# Fitting a nanobody to a DUF6894 family protein

A loop phenylalanine, with aspartates on either side of it along the chain, marks this site on a DUF6894 family protein from an unclassified Devosia. Strand and helix residues complete the surface, mixing further acidic groups with nonpolar side chains.

Target sequence: MPRFFFDIHDSDGLFRDDAGLELENMDVAVGMARRTLSDMVRDAFRDSQTTELSVQIRDGSQGPVVLTVKLETRDEAEDQSR

Starting nanobody (VHH): QVQLVESGGGLVQSGDSLRLSCTASGRTYYIYKMGWYRQAPGKRRELVADIEVNDKTNYADSVKGRFTISRDNTKDTVYLQMNSLKPEDTAVYYCNAVSMKGNEEYWGKGTQVTVSS

In silico complex, binder last:
Amino acid sequence: MPRFFFDIHDSDGLFRDDAGLELENMDVAVGMARRTLSDMVRDAFRDSQTTELSVQIRDGSQGPVVLTVKLETRDEAEDQSR
Amino acid sequence: QVQLVESGGGLVQSGDSLRLSCTASGRTYYIYKMGWYRQAPGKRRELVADIEVNDKTNYADSVKGRFTISRDNTKDTVYLQMNSLKPEDTAVYYCNAVSMKGNEEYWGKGTQVTVSS
Repeated sequence: MPRFFFDIHDSDGLFRDDAGLELENMDVAVGMARRTLSDMVRDAFRDSQTTELSVQIRDGSQGPVVLTVKLETRDEAEDQSR
Repeated sequence: QVQLVESGGGLVQSGDSLRLSCTASGRTYYIYKMGWYRQAPGKRRELVADIEVNDKTNYADSVKGRFTISRDNTKDTVYLQMNSLKPEDTAVYYCNAVSMKGNEEYWGKGTQVTVSS
């Protein structure tokens, strides 16, 4: 089975995965990352200091695939770029 | 930061069954493997069974065919069904969880299982 590495950006900062996990394919890895990220977002709503969460998936041949969520509070008078 | 709480241990007779439970709380969404280890007095802690998020299981040879690990994904709970218990199964049983974030390991406080002849 291919091995996938999950690099995480959460409220504690950036973490590079050196261990990895054997999964059937990239679609399974993306499904895991989506479930993990949705739970991370739910927790982040309790912490107004968190502005970005991400999971990056590496397998050494495909990708990388990155899933990212940005949390922003905007004043209507501020620049709306991105 | 994951906490693990075991339950279901006790005193039973040889041939009886017990079911252990372990519930994880905290940042459980990073957990990819949970399982059970046991330690008898004077012995080293040994793997009994574990289960990965992809439902891959692993068992110690001494318990194959008698013990079954399973989980309830809705509550971050794993179970160990222990059938045909023997006096040599007497030990403290510890829940273990492994995080995909650095393969960090978490341990419960353990639950005593005593099998009398």

All structures and binding outcomes here are computed rather than measured. Residues are numbered sequentially along each chain, not by an antibody scheme. Each candidate is made from, and compared with, the working design, meaning the best one so far.

## Binder position 32, CDR2 and CDR3

The first candidate is Tyr32→Arg + Glu105→Asp. The binder's Tyr32, in CDR1, rests against target Leu21, while Glu105 in CDR3 makes no lasting contact. The pair is predicted to bind better and becomes the working design.

Arg32 forms a salt bridge with target Asp17 and lies against Ala19 and Leu21. Arginine plausibly suits this spot because it has a hydrocarbon stem for the leucine and a positive tip for the acid, though the mutations are not separated here. The whole binder also shifts: its Tyr29 gains a hydrogen bond to target Asp10, its Val53 meets target Leu21, and its Asn54 bonds to the backbone of target Glu22. Binder Tyr30 leaves target Thr36 and Met40, and binder Met100 leaves target Phe6.

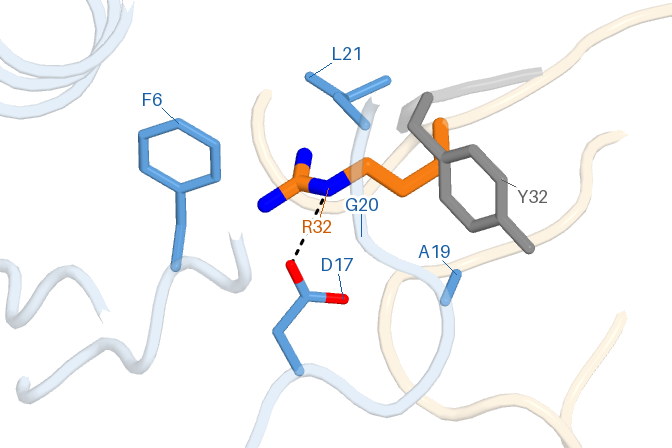
Tyr32→Arg near target Asp17, Ala19 and Leu21, with the old binder laid onto the new pose, the old side chain gray, the new one orange and target residues blue. Each close-up shows one of several predicted models, with close polar atoms joined by dashes; some don't hold up in repeat predictions, and the text doesn't count them.

Next comes Glu52→Ile + Met100→Val. Glu52 in CDR2 has no regular partner, whereas Met100 in CDR3 now touches target Ile8, Phe15 and Asp17 and shares a backbone hydrogen bond with Asp18. This candidate is predicted to bind worse and is dropped. Val100 keeps only target Ile8 and Asp17, and CDR2 loses its hold on target Leu21 and Glu22. Either mutation could be responsible.

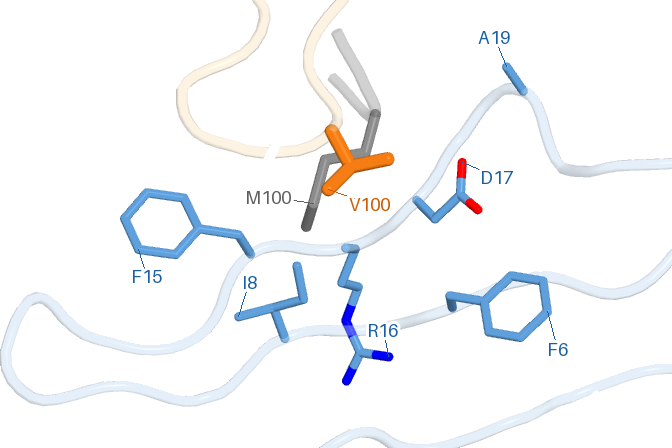
Met100→Val beside target Ile8, Phe15 and Asp17.

Val98→His changes a CDR3 residue with no persistent target contact. It is predicted to be helpful and joins the working design. His98 does not engage the target either, and binder Arg32 loses its touch on target Ala19, so the contacts do not explain the gain.

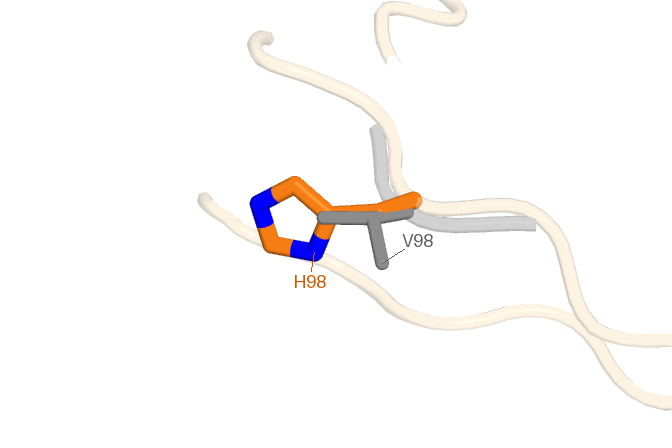
Val98→His, with the old binder laid onto the new pose and no target residue close enough to draw.

## CDR1 and the target's aspartate loop

Tyr30→Lys replaces a CDR1 side chain that lies against target Ile8 and Phe15 and hydrogen-bonds to Asp10. The mutation is predicted to be harmful, so Tyr30 stays. Lys30 forms salt bridges with target Asp10 and Asp12 and still touches Phe15, but not Ile8. Meanwhile binder Arg27 loses its bridge to target Asp10, and binder Lys101 its bridge to target Asp12. The new charge seems to take partners from its neighbours while giving up the ring's packing.

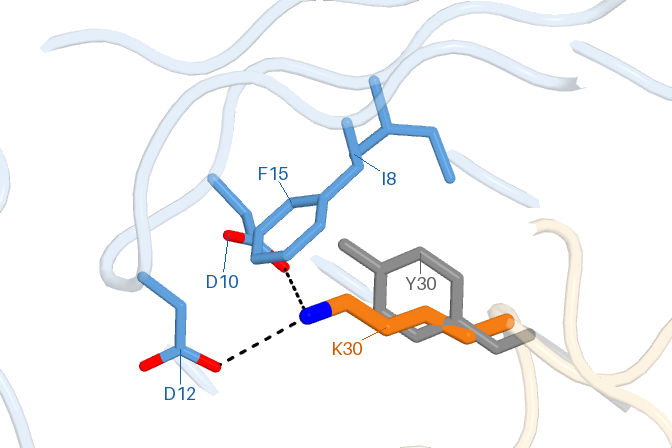
Tyr30→Lys among target Ile8, Asp10, Asp12 and Phe15.

Arg27→Phe + Tyr29→Phe alters the same binder loop. Arg27 pairs with target Asp10, Asp12 and Asp43 and hydrogen-bonds to Ser11. Tyr29 nestles among target Ile8, Asp10, Thr36, Asp39 and Met40, with a hydrogen bond to Asp10. The candidate is predicted to bind far worse and is discarded. Its placement on the target is too uncertain for new contacts to be read. Phenylalanine offers neither a charge nor a hydroxyl, a likely handicap among these acids, but the blame cannot be divided between the positions.

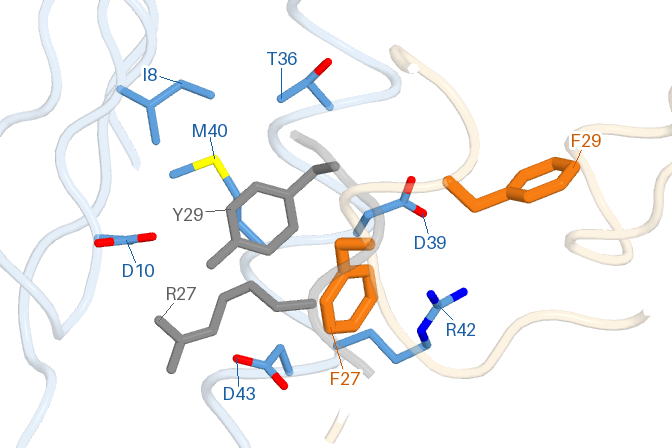
Arg27→Phe + Tyr29→Phe laid onto the earlier design's pose, near target Asp10, Asp39, Met40 and Asp43.

## CDR2 and its surroundings

In Lys33→Ile + Val53→Leu, the CDR1 lysine has no stable contact, and the CDR2 valine sits against target Leu21 and Met32. The pair is predicted to be harmless but brings no gain, so it is not kept. Ile33 stays unengaged, and Leu53 touches target Leu21 alone, which suggests that the Met32 contact matters little.

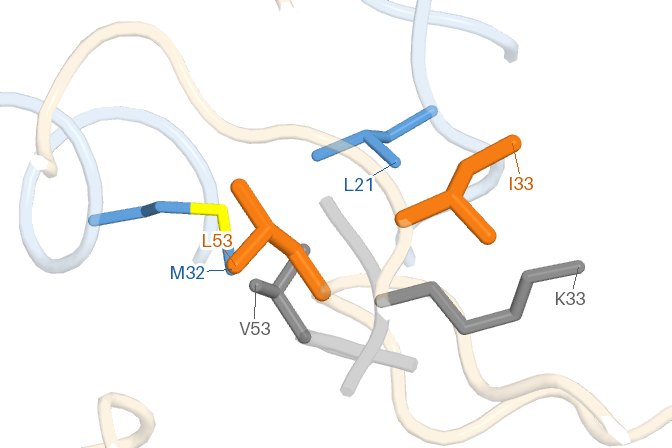
Lys33→Ile + Val53→Leu with target Leu21 and Met32.

Glu52→Ala + Asp105→Glu involves binder residues that make no consistent contact. Predicted binding is about the same, and the working design stands. Neither replacement finds a partner. Because this candidate restores Glu105 at no evident cost, it hints that Arg32 supplied the first gain, although the accompanying alanine leaves some doubt.

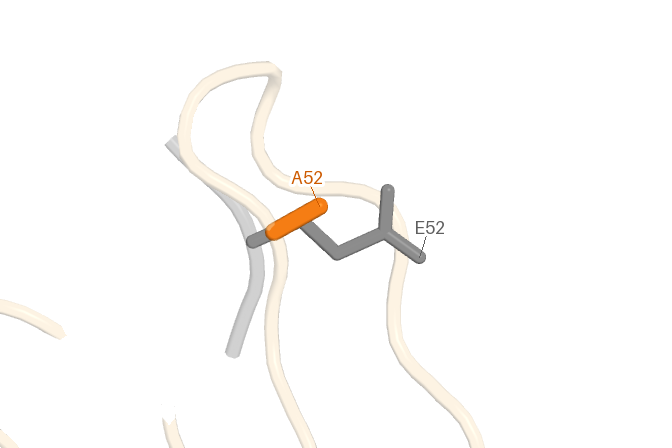
Glu52→Ala, with no target residue near enough to show.

## The acidic cluster and its nonpolar neighbours

Arg27→Ser shortens the side chain that reaches target Asp10, Ser11, Asp12 and Asp43. It is predicted to be very harmful and is rejected. Ser27 manages only a hydrogen bond to target Asp43. Binder Tyr29 also loses target Ile8 and its bond to Asp10, and binder Tyr30 comes off target Phe15. A new bridge from binder Lys101 to target Asp10 does not compensate. The arginine probably both matches the acids and holds the nearby tyrosines in place.

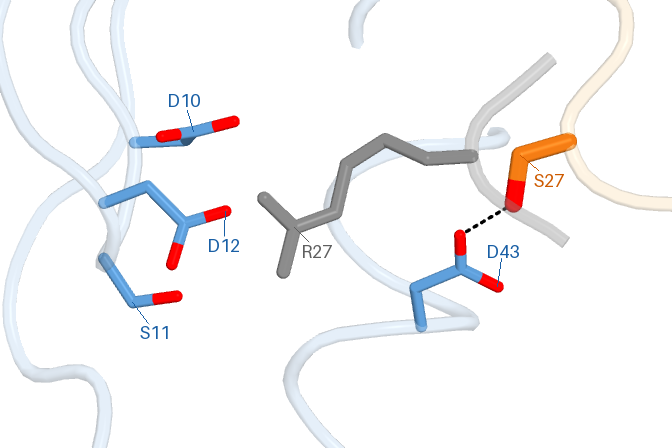
Arg27→Ser facing target Asp10, Ser11, Asp12 and Asp43.

Val53→Ile adds a carbon to the side chain touching target Leu21 and Met32. The candidate is predicted to bind about equally well, and valine is retained. Ile53 meets the same residues, so the extra bulk apparently finds nothing more to cover.

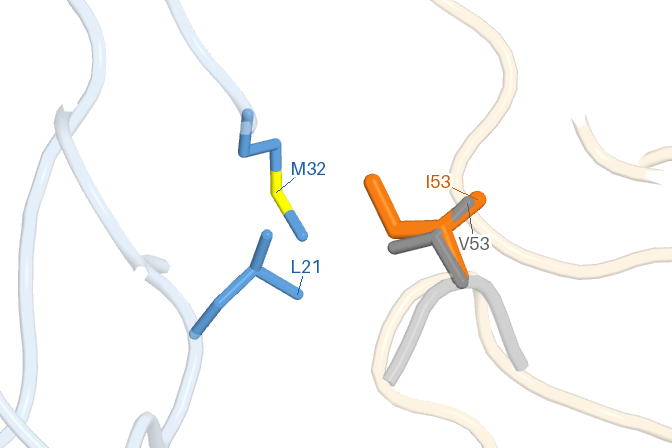
Val53→Ile next to target Leu21 and Met32.

Asn54→His + Lys101→Trp spans CDR2 and CDR3. Asn54 hydrogen-bonds to the backbone of target Glu22, while Lys101 pairs with target Asp12 and leans on Phe15. The combination is predicted to bind worse and is set aside.

His54 trades the hydrogen bond for contact with target Leu23. Trp101 spreads over target Phe6, Ile8, Phe15, Arg16 and Asp17 and bonds to the Phe6 backbone. However, the lysine's salt bridge is gone, binder Tyr30 loses target Ile8 and Phe15, binder Met100 also loses Phe15, and binder Arg32 sits near the like-charged target Arg3. The large ring may displace useful contacts as it makes its own, though His54 could share the blame.

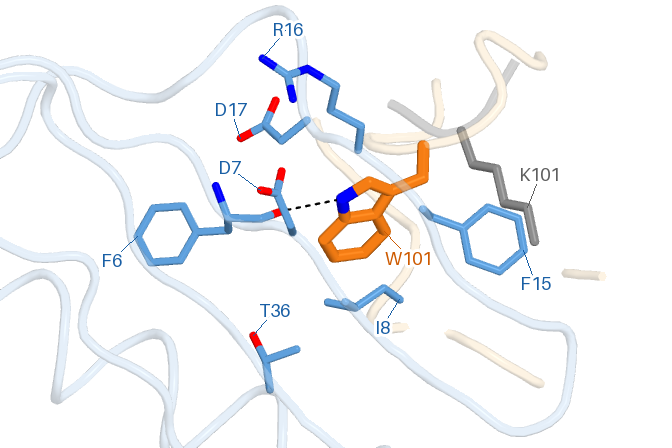
Lys101→Trp among target Phe6, Ile8, Phe15, Arg16 and Asp17.

Val53→Leu now appears alone, again at the contact with target Leu21 and Met32. It is predicted to be neutral and is not carried forward. Leu53 touches both residues this time, suggesting that the patch is indifferent to how the side chain branches.

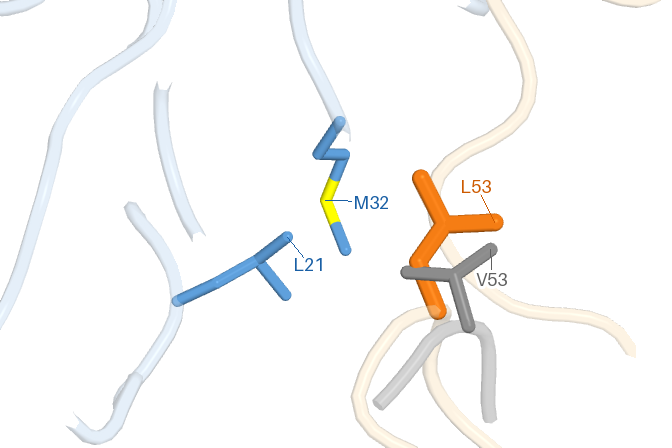
Val53→Leu beside target Leu21 and Met32.

Arg27→Gln puts a neutral amide in place of the charge bridging target Asp10, Asp12 and Asp43. This candidate is predicted to bind worse, so arginine remains. Gln27 only grazes target Asp12 and Asp43, while binder Tyr29 loses target Ile8 and Thr36 and binder Tyr30 loses target Phe15. As with serine, polarity seems a poor substitute for a long, positive side chain.

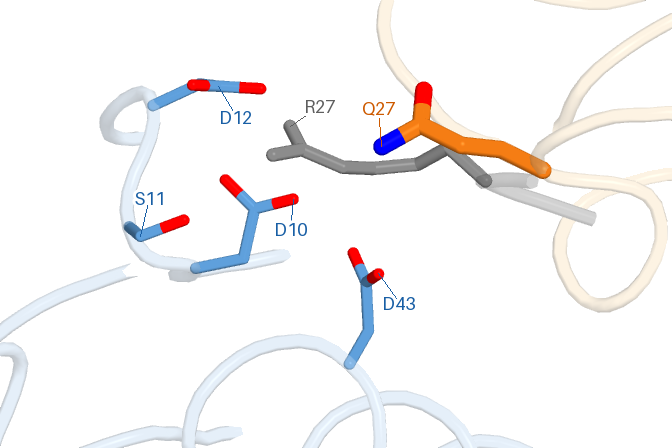
Arg27→Gln near target Asp10, Ser11, Asp12 and Asp43.

## Around target Phe15 and Leu21

Met100→Arg changes a residue that, in the current working design, rests on target Phe15 and Asp17. The mutation is predicted to be harmful and is left behind. Arg100 keeps target Phe15 and forms a salt bridge with Asp17, so the contacts offer no clear cause. Binder Arg32 already pairs with that aspartate, and another charge may not repay the cost of shedding its water.

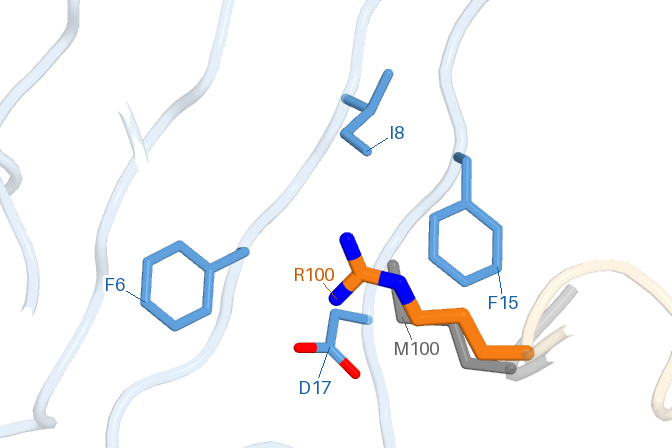
Met100→Arg with target Phe6, Ile8, Phe15 and Asp17.

Tyr30→Glu exchanges the side chain touching target Ile8, Phe15 and Asp10 for an acid. The result is predicted to bind worse and is not adopted. Glu30 loses the ring's packing and lies close to target Asp10 and Asp12, where repulsion is likely. Binder Tyr29 also slips off target Ile8.

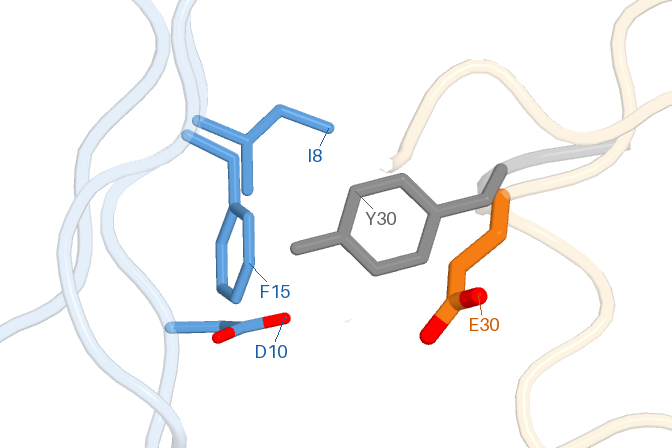
Tyr30→Glu beside target Ile8, Asp10 and Phe15.

Tyr30→Arg brings the opposite charge to that same spot by target Ile8, Phe15 and Asp10. It too is predicted to be harmful, and tyrosine stays. Arg30 bridges target Asp10 and Asp12 and touches Phe15, but binder Arg27 and Lys101 lose the same bridges they lost with lysine here. Even a new link from Arg27 to target Asp47 is not enough. Every replacement tried at this position gives up target Ile8, which points to the value of an uncharged ring that both packs and hydrogen-bonds.

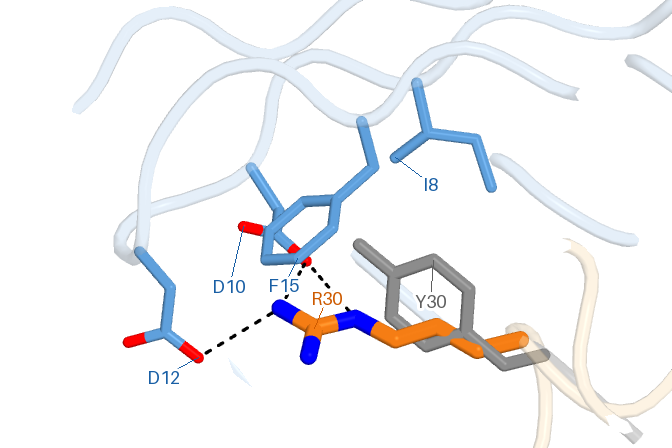
Tyr30→Arg among target Ile8, Asp10, Asp12 and Phe15.

Val53→Pro places a cyclic residue where valine meets target Leu21 and Met32. It is predicted to be harmless, without improving on the working design, which is kept. Pro53 holds on to target Leu21 but not Met32. Modest nonpolar contact with the leucine, common to all the variants here, appears sufficient.

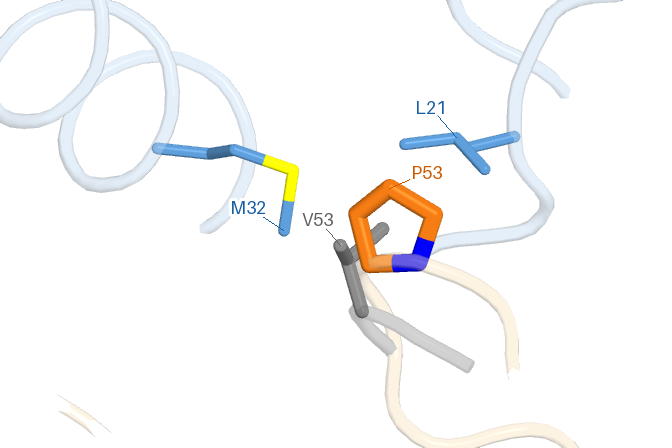
Val53→Pro next to target Leu21 and Met32.

Met100→Val, on its own, shortens the side chain lying on target Phe15 and Asp17. It is predicted to bind better and becomes the working design. Val100 touches only target Phe15. Binder Tyr29 moves from target Thr36 to Asp43, but that also happens in neutral and harmful candidates, so the contacts do not account for the gain. Perhaps compact valine gives up less flexibility on binding than methionine or arginine. Its earlier setback may therefore have come from Glu52→Ile, although that candidate also lacked His98.

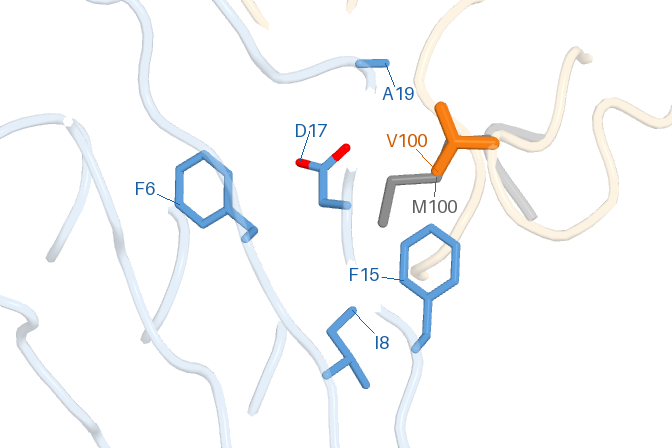
Met100→Val near target Ile8, Phe15 and Asp17.

## The interface as a whole

The best design overall carries Tyr32→Arg + Val98→His + Met100→Val + Glu105→Asp. It is predicted to bind far better than the starting nanobody, and its interface is modelled with confidence.

Final sequence: QVQLVESGGGLVQSGDSLRLSCTASGRTYYIRKMGWYRQAPGKRRELVADIEVNDKTNYADSVKGRFTISRDNTKDTVYLQMNSLKPEDTAVYYCNAHSVKGNEDYWGKGTQVTVSS

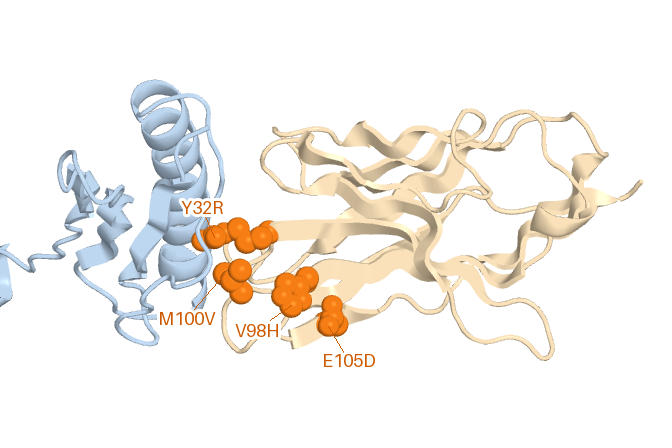
The final complex, with the target pale blue, the binder pale orange and the side chains that differ from the start as orange spheres.

The predictions favor a binder anchored by CDR1. Position 27 calls for a long, positive side chain, with arginine reaching target Ser11, Asp12 and Asp43. Tyrosines at 29 and 30 both hydrogen-bond to target Asp10 while covering the nonpolar surface of Ile8, Phe15 and Met40, though position 29 is never varied alone. Arginine at 32 appears to suit the adjoining target Asp17 and Leu21.

Around that anchor, the favored CDR3 sets a compact Val100 against target Phe15 and pairs Lys101 with target Asp12, while its His98 helps for reasons unseen. In CDR2, position 53 accepts each nonpolar residue tried against target Leu21, and Asn54 bonds to the target backbone. The framework's Asp76 remains near target Asp39, a possible repulsion that is untested.

The predictions argue against removing the charge at binder position 27, putting either charge at 30, or placing arginine at 100, and less firmly against isoleucine at 52 or the pairing of His54 with Trp101. Acidic as this site is, they favor added positive charge where it finds an unclaimed partner and preserves the packing beside it.